# A minibinder against a Straboviridae macro domain

A tyrosine on a helix of the target, a macro domain-containing protein from Straboviridae, marked the binding site, offering both a ring to pack against and a hydroxyl for hydrogen bonding. An 81-residue minibinder covered it with a β-sheet. All structures and binding effects here were computed, not measured, and should be read as predictions.

Target sequence: MKIVKTDIFKYPCDAVCITTNGEIKKNGRAVMGAGVARSFRDKIKDIDLVFSYSLKQHGNVCRIFHKIGKVNIIAFPTKTLWQGHSDINLIRKSAKELNQLIIDNNLNTVLLPKPGCSNGGLIWNDVAKVLDEELHEHFENERVIIVYD

Starting binder: MEYVYGTKKRYLLHKGGEILDLEVDVAAFKEDGKVIIIIFASDRENDNSPQKSFLVYVKKEEDIEKKVKEVLKKNNFELVD

Backbone model:
């Protein structure tokens, strides 16, 4: 498992994951209020509206919801409820879905922020084990790279 | 923010030697004196990810369709009736 301390916006990739909870505000925009999600909201104009539209159409699932140039922007769900802890079972489901996205879209370099560990209450070693079980080949071939800042 | 426009239409995307049969989903939203247009183009038989995604802007609702046609034509989409 390759782990890199980097600015997620500067590391070369063809896909980048945003950890998500799927909540939509009264103004119709997604709640992208902390961590990587906030960084994307601040950096990419109206991405929270693009994400909210994807949420309304498909639910809180692991999915490419936007493309900027050749870079795929992937929602990676870590919470089932807007108010709560990160869910290890949801992270496993999201990792399985990410595996399929990598195969279906021939992704070569996917950046994945550490899911559920910040304010999510999960221990990284437990999350890393789940991710390796579901994405093993992609870690071995460095197609998925864990990133933190 | 106000949802002011939506369509789903079939397009062909000419990409290299391939022709992709896509569903193009357009949604537009009015906020703060501008119209924000989201265009998703997904494979009709495999919609797990967009093939193309566009985020574009106009000032007036009456310009949405013209802008959408312009963007899609520039990107080699052909409308299928």
């Amino acid at each position: 498992m390759k782990i890199v301390k980097t600015d997620i916006f500067k590391y070369p990739c063809d896909a980048v994951c945003i950890t998500t909870n799927g909540e939509i505000k009264k103004n119709g925009r997604a709640v992208m209020g902390a961590g990587v999600a906030r960084s994307f909201r601040d950096k990419i104009k109206d991405i929270d509206l693009v994400f909210s539209y994807s949420l309304k159409q498909h639910g809180n699932v692991c999915r490419i919801f936007h493309k900027i140039g050749k870079v795929n922007i992937i929602a990676f769900p870590t919470k089932t409820l807007w108010q709560g802890h990160s869910d290890i079972n949801l992270i496993r489901k999201s990792a399985k879905e990410l595996n399929q996205l990598i195969i279906d879209n021939n992704l070569n370099t996917v950046l994945l922020p550490k899911p559920g560990c910040s304010n999510g209450g999960l221990i990284w070693n437990d999350v890393a084990k789940v991710l390796d079980e579901e994405l093993h080949e992609h870690f071995e071939n460095e197609r998925v790279i864990i990133v933190y800042d | 923010m106000e949802y002011v426009y939506g369509t789903k239409k079939r397009y062909l995307l000419h990409k290299g030697g391939e022709i992709l049969d896509l569903e193009v989903d357009v949604a537009a939203f009015k906020e703060d004196g501008k119209v924000i247009i989201i265009i998703f183009a997904s494979d009709r038989e495999n919609d797990n990810s967009p093939q193309k995604s566009f985020l574009v802007y106009v000032k007036k609702e009456e310009d949405i369709e013209k802008k959408v046609k312009e963007v899609l034509k520039k990107n080699n989409f052909e409308l299928v009736d």

The binder's sheet lay across that tyrosine, Tyr53, and its target neighbors Leu49 and Val50, while a binder loop reached target Arg63, Ile64, Asp104 and Asn105. Each design made replacements in the parent sequence, meaning the best binder up to that point. Residues below belong to the binder unless marked as the target's.

## The sheet face and the adjoining loop

Design 1 changed aspartate 25 to valine, phenylalanine 29 to isoleucine, glutamate 31 to aspartate and leucine 55 to alanine. The mutant was predicted to bind far less avidly than the parent sequence, and had no reliable pose. Asp25 had hydrogen-bonded to target Tyr53, Glu31 had paired with target Arg29, and Phe29 and Leu55 had covered the helix. Losing a polar group while shortening three other side chains probably undermined the sheet's fit.

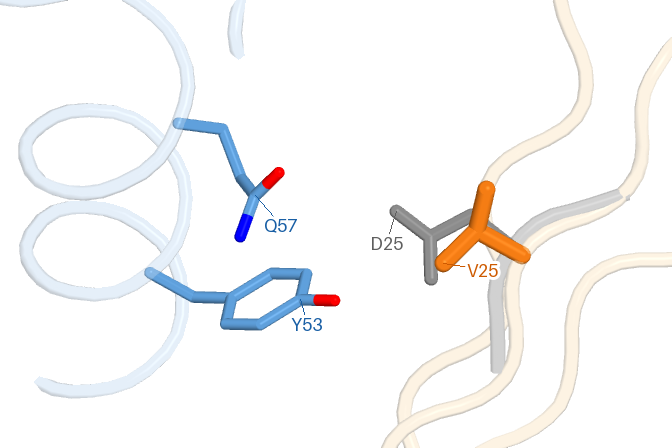
Aspartate 25 to valine on the parent's pose, with the old side chain gray, the new one orange, and target Tyr53 and Gln57 blue. Each close-up shows one of several predicted models, with close polar atoms joined by dashes; a bond that most other predictions lack is treated as absent in the text.

In design 2, changing asparagine 48 to alanine and serine 49 to leucine sharply lowered predicted affinity. These loop residues had hydrogen-bonded to target Asp104 and Asn105, respectively. Neither new side chain could do so, but with no dependable pose, the cost of each remained unclear.

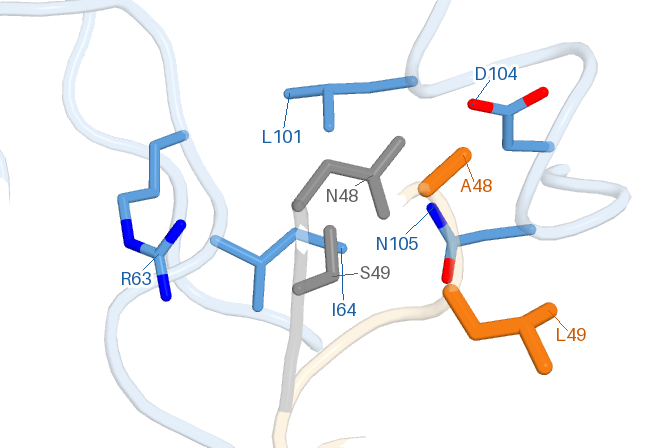
Asparagine 48 to alanine and serine 49 to leucine on the parent's pose, near target Arg63, Asp104 and Asn105.

The modeled interface of design 3, with phenylalanine 29 to leucine and leucine 55 to tyrosine, was worse than the parent's. Phe29 had rested against target Leu49 and Tyr53, and Leu55 against target Val50. The new arrangement was uncertain; leucine may have covered too little of the helix, or tyrosine may have crowded it.

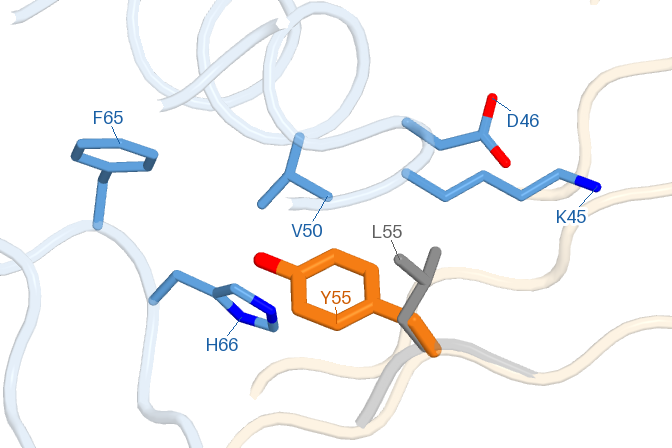
Leucine 55 to tyrosine on the parent's pose, beside target Asp46, Val50 and His66.

Design 4, with phenylalanine 29 to aspartate and proline 50 to aspartate, was expected to bind much more weakly than the parent sequence. No convincing complex emerged. Phe29 had faced the helix and Pro50 had touched target Ile64, so both replacements put charge toward largely nonpolar surfaces, where shedding water would probably be costly.

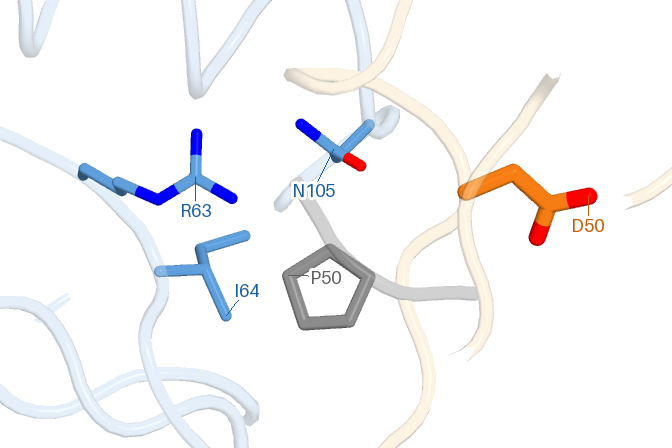
Proline 50 to aspartate on the parent's pose, near target Arg63, Ile64 and Asn105.

Introducing serine 53 to threonine and tyrosine 57 to aspartate in design 5 greatly reduced computed affinity. On the fourth strand, Ser53 had hydrogen-bonded to target His66, and Tyr57 to target Asp46. Repulsion between the two aspartates was a plausible cause, although no trustworthy pose showed it.

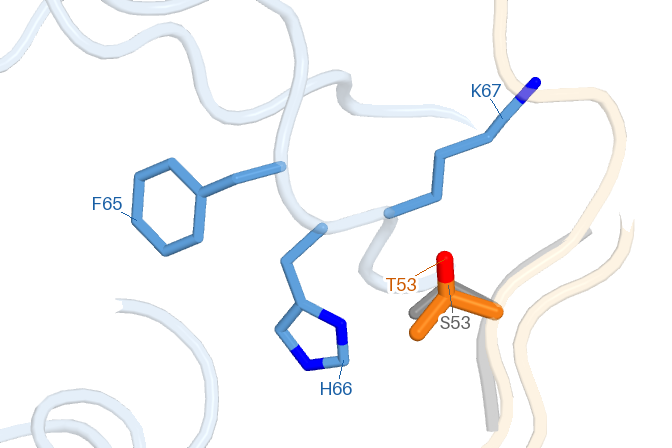
Serine 53 to threonine on the parent's pose, beside target Phe65, His66 and Lys67.

For design 6, alanine 27 to tryptophan and serine 53 to tyrosine gave a far worse predicted interface. Ala27 had sat against target Tyr53, and Ser53 against target His66 and Lys67. The binder could not be placed with confidence, perhaps because one or both rings needed more room than the small residues had occupied.

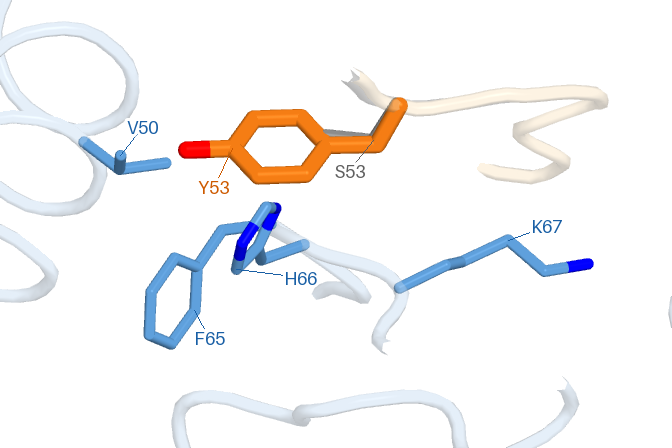
Serine 53 to tyrosine on the parent's pose, near target Val50, His66 and Lys67.

## The charged rim and the fourth strand

Design 7 carried lysine 34 to histidine and asparagine 46 to tyrosine. It was predicted to bind about as well as the parent sequence, which was retained. Lys34 had been near the like charge of target Lys45, whereas His34 made no lasting contact. Position 46 only grazed target Asp104 with either side chain. Relieving that repulsion apparently mattered little.

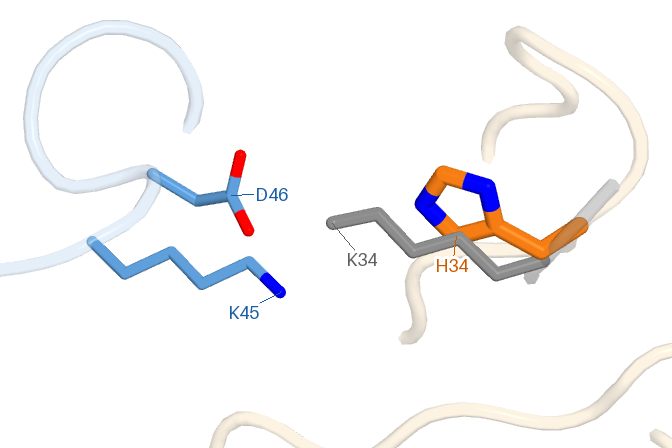
Lysine 34 to histidine, beside target Lys45 and Asp46.

In design 8, isoleucine 36 to tyrosine, aspartate 47 to glutamate, asparagine 48 to valine and tyrosine 57 to glutamine cut predicted affinity steeply. The original residues had contacted target Leu49, Arg63, Asp104 and Asp46, respectively. Disturbing sheet packing and loop hydrogen bonds together may explain why no clear binding mode remained.

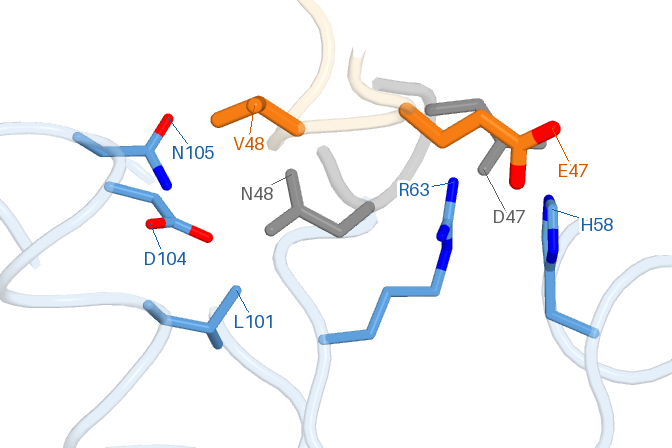
Aspartate 47 to glutamate and asparagine 48 to valine on the parent's pose, near target Arg63 and Asp104.

Design 9 combined aspartate 47 to tryptophan, serine 53 to tyrosine, leucine 55 to threonine and tyrosine 57 to lysine. Its computed interface was worse than the parent's. Trp47 lay against target His58 and Arg63, and the new tyrosine hydrogen-bonded to the backbone of target Ile64, so a ring could fit at position 53. Lys57 paired with target Asp46 but approached target Lys45. Thr55 barely reached target Val50, which Phe40 also released, and that lost hydrophobic cover may have outweighed the gains.

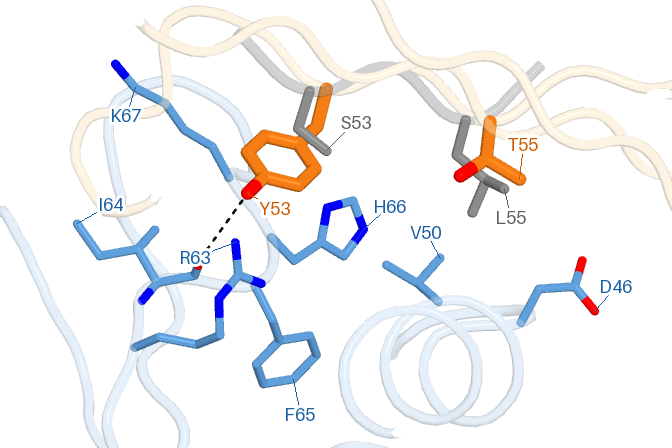
Serine 53 to tyrosine and leucine 55 to threonine, with target Val50, Ile64 and His66.

Design 10 changed lysine 8 to glycine, lysine 34 to tyrosine, phenylalanine 40 to tyrosine and serine 49 to leucine. The mutant was expected to bind far less avidly, and its placement was unreliable. Phe40 had nestled among target Val50, Tyr53 and Phe65, where a hydroxyl might be hard to bury. Lys8 had only brushed target Gln57, but glycine could have loosened the first strand.

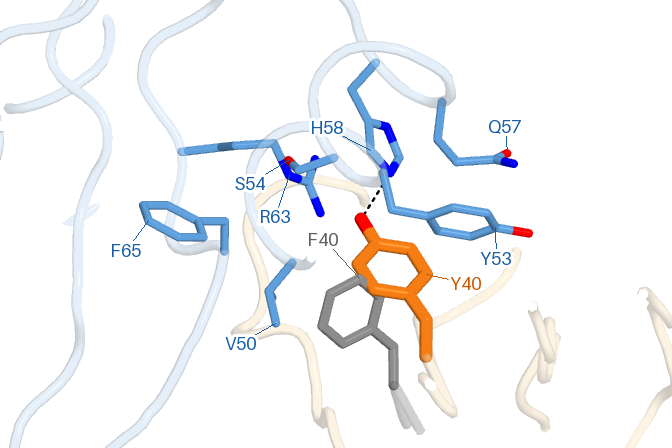
Phenylalanine 40 to tyrosine, among target Val50, Tyr53 and Phe65.

Introducing methionine 1 to tyrosine, glutamate 31 to arginine, asparagine 46 to tyrosine and serine 53 to glutamine in design 11 strongly lowered modeled affinity. Met1 had touched target Leu49, and Glu31 had formed a salt bridge with target Arg29. Reversing that charge probably turned attraction into repulsion, though four replacements and an unresolved pose left the cause open.

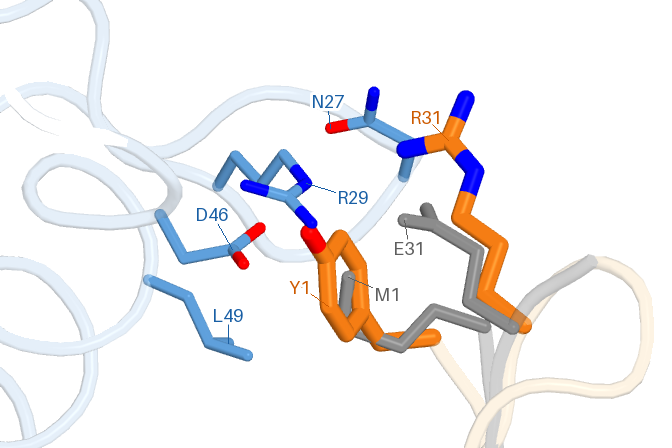
Methionine 1 to tyrosine and glutamate 31 to arginine on the parent's pose, near target Arg29 and Leu49.

## The strands over the target helix

The predicted interface of design 12, with phenylalanine 29 to isoleucine and phenylalanine 40 to proline, was far worse than the parent's. Both rings had pressed against target Tyr53, and no credible complex formed in the model. Proline, which lacks a backbone amide hydrogen, may also have disrupted the third strand.

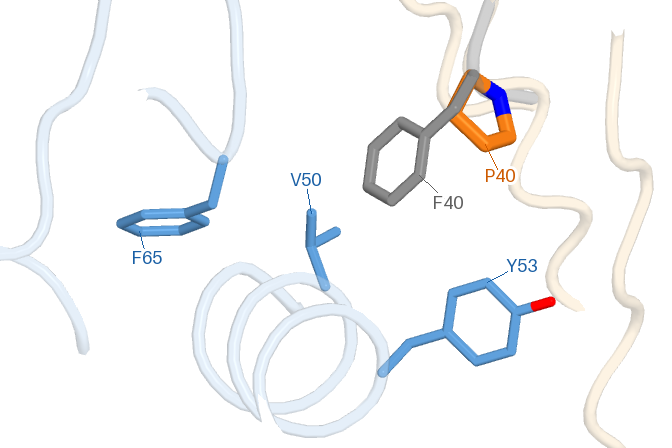
Phenylalanine 40 to proline on the parent's pose, facing target Val50, Tyr53 and Phe65.

Design 13, with phenylalanine 40 to leucine and glutamine 51 to tyrosine, was predicted to bind more avidly and became the parent sequence. Leu40 kept contact with target Tyr53 but lost target Val50 and Phe65, while Tyr51, like the glutamine, scarcely met target Lys67. These contacts did not explain the gain. An adjustment of the loop may have helped, since Asn48 now packed against target Arg63 and formed a backbone hydrogen bond with target Ile64.

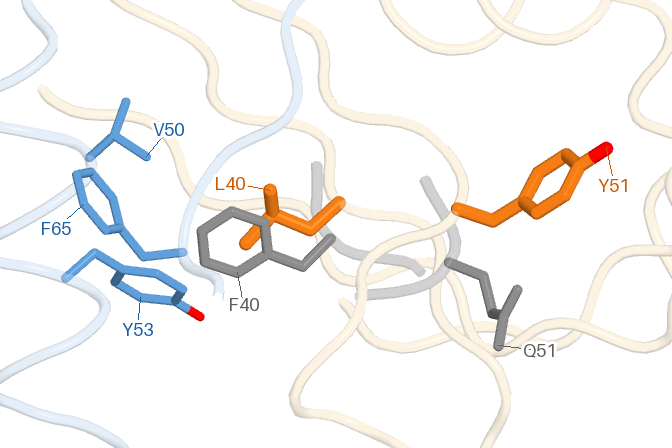
Phenylalanine 40 to leucine and glutamine 51 to tyrosine, with target Val50, Tyr53 and Phe65.

In design 14, isoleucine 36 to methionine, serine 53 to threonine, leucine 55 to serine and tyrosine 57 to phenylalanine left predicted affinity far below the new parent's. Ile36, Leu55 and Tyr57 had clustered around target Asp46, with Leu55 also covering target Val50. The pose was indeterminate, but serine offered little nonpolar surface and phenylalanine lacked a hydroxyl for target Asp46, both plausible costs.

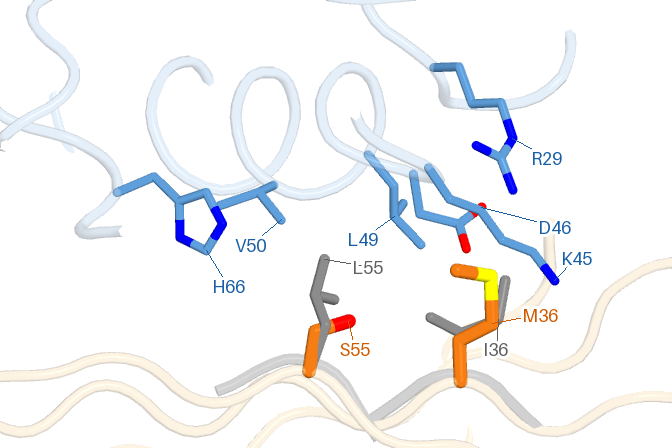
Isoleucine 36 to methionine and leucine 55 to serine on the parent's pose, near target Asp46, Leu49 and Val50.

For design 15, phenylalanine 29 to isoleucine and glutamate 31 to tryptophan produced a much poorer modeled interface, with no settled pose. The pair removed both the ring against target Leu49 and Tyr53 and the charge opposite target Arg29. Either loss could have been responsible.

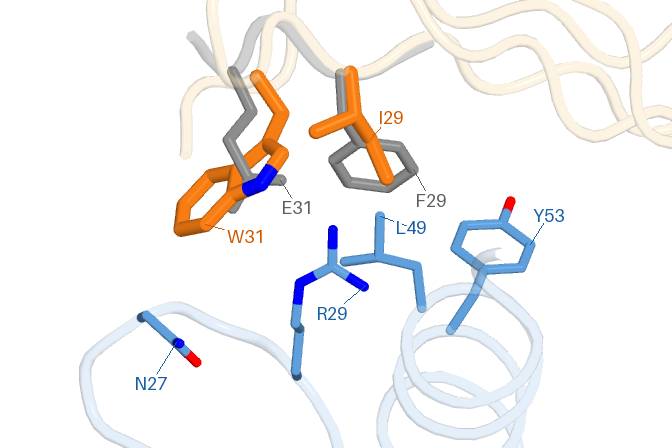
Phenylalanine 29 to isoleucine and glutamate 31 to tryptophan, with target Arg29, Leu49 and Tyr53.

Design 16 changed leucine 40 to phenylalanine and serine 49 to isoleucine. It was expected to bind far more avidly and became the parent sequence, with Tyr51 retained. The restored Phe40 met target Phe65 instead of target Tyr53, and Ile49 traded a hydrogen bond to target Asn105 for packing against target Asp104. Nearby, Asn46 gained a hydrogen bond to target Asp104, and Asp47 a salt bridge to target Arg63. A better-seated loop was a reasonable explanation, though neither replacement was tested alone.

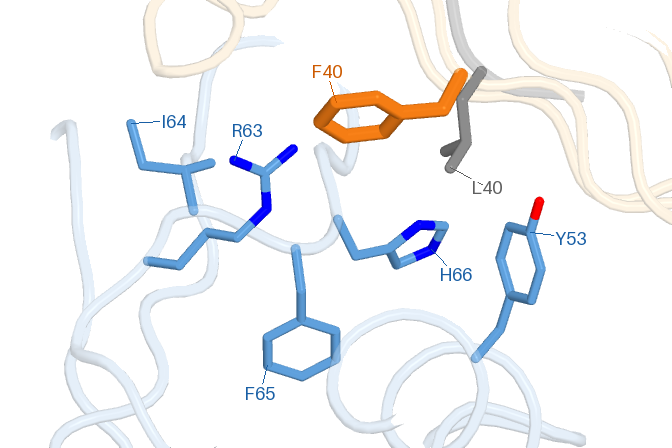
Leucine 40 to phenylalanine, near target Tyr53, Arg63 and Phe65.

## The loop along the target strand

Introducing phenylalanine 29 to valine and asparagine 48 to tyrosine in design 17 greatly lowered predicted affinity. Asn48 had fitted among target Arg63, Leu101 and Asn105. Tyrosine may have been too bulky there, and valine too small to replace Phe29 on the helix, but the modeled complex was too uncertain to tell.

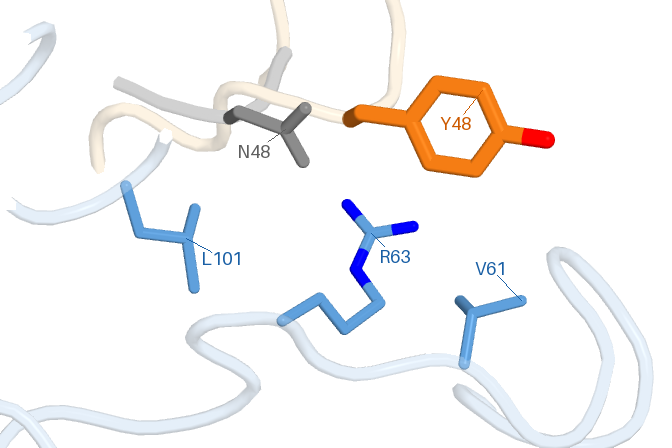
Asparagine 48 to tyrosine, beside target Val61, Arg63 and Leu101.

The computed interface of design 18, with aspartate 47 to tyrosine and asparagine 48 to methionine, was far worse than the parent's. Tyr47 lost the salt bridge to target Arg63 and hydrogen-bonded to target Glu97. Met48 gave up the asparagine's hydrogen bonds and lay against target Glu97 and Gln100. The binder shifted, and Ile36 left target Leu49, suggesting that the polar loop had helped position the sheet.

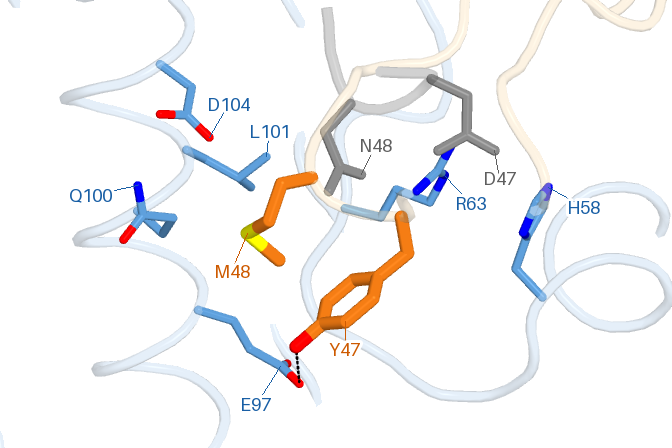
Aspartate 47 to tyrosine and asparagine 48 to methionine, with target Arg63, Glu97 and Gln100.

Design 19 combined glutamate 23 to isoleucine, isoleucine 38 to leucine, proline 50 to leucine and leucine 55 to isoleucine. It was predicted to bind more avidly than the parent sequence, and all four were kept. Leu38 added target Tyr53 to its contacts with target Leu49 and Val50. Leu50 stayed on target Ile64, reached target His66 and made a backbone hydrogen bond to target Lys67. Ile55 held target Val50 and added target His66, while position 23 still made no steady contact. Broader hydrophobic packing probably accounted for the joint gain.

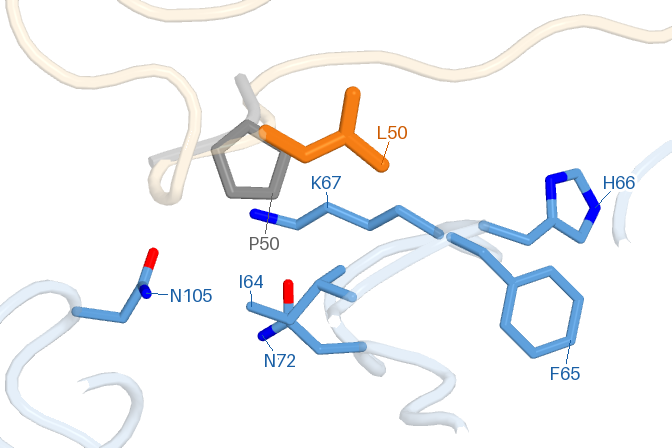
Proline 50 to leucine, near target Ile64, His66 and Lys67.

## The whole interface

Design 19 was the best overall, with predicted binding far better than that of the starting binder.

Final binder: MEYVYGTKKRYLLHKGGEILDLIVDVAAFKEDGKVIILIFASDRENDNILYKSFIVYVKKEEDIEKKVKEVLKKNNFELVD

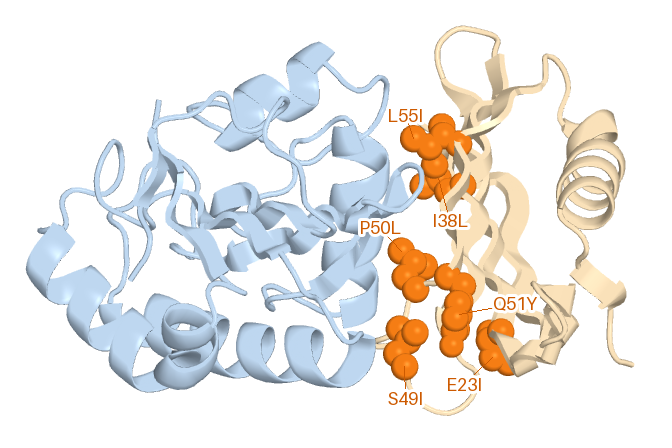
The final complex, with the target pale blue, the binder pale orange, and side chains that differ from the start as orange spheres.

The predictions favored a hydrophobic sheet face over target Leu49, Val50 and Tyr53: a small residue at 27, phenylalanines at 29 and 40, and branched aliphatic side chains at 36, 38 and 55. Leucine was also tolerated at 40. Polar partners bordered this patch, with Asp25 meeting target Tyr53, Glu31 target Arg29, Ser53 target His66, and Tyr57 target Asp46.

In the loop, the predictions favored short polar residues at 46 to 48, facing target Arg63, Asp104 and Asn105, followed by aliphatic residues at 49 and 50. They disfavored designs that replaced Phe29, Glu31, Asn48 or Tyr57, made position 55 small or polar, put charge against the hydrophobic surfaces, or placed proline in the third strand. Because replacements always came in groups, these preferences were firmer for the combinations than for any single position.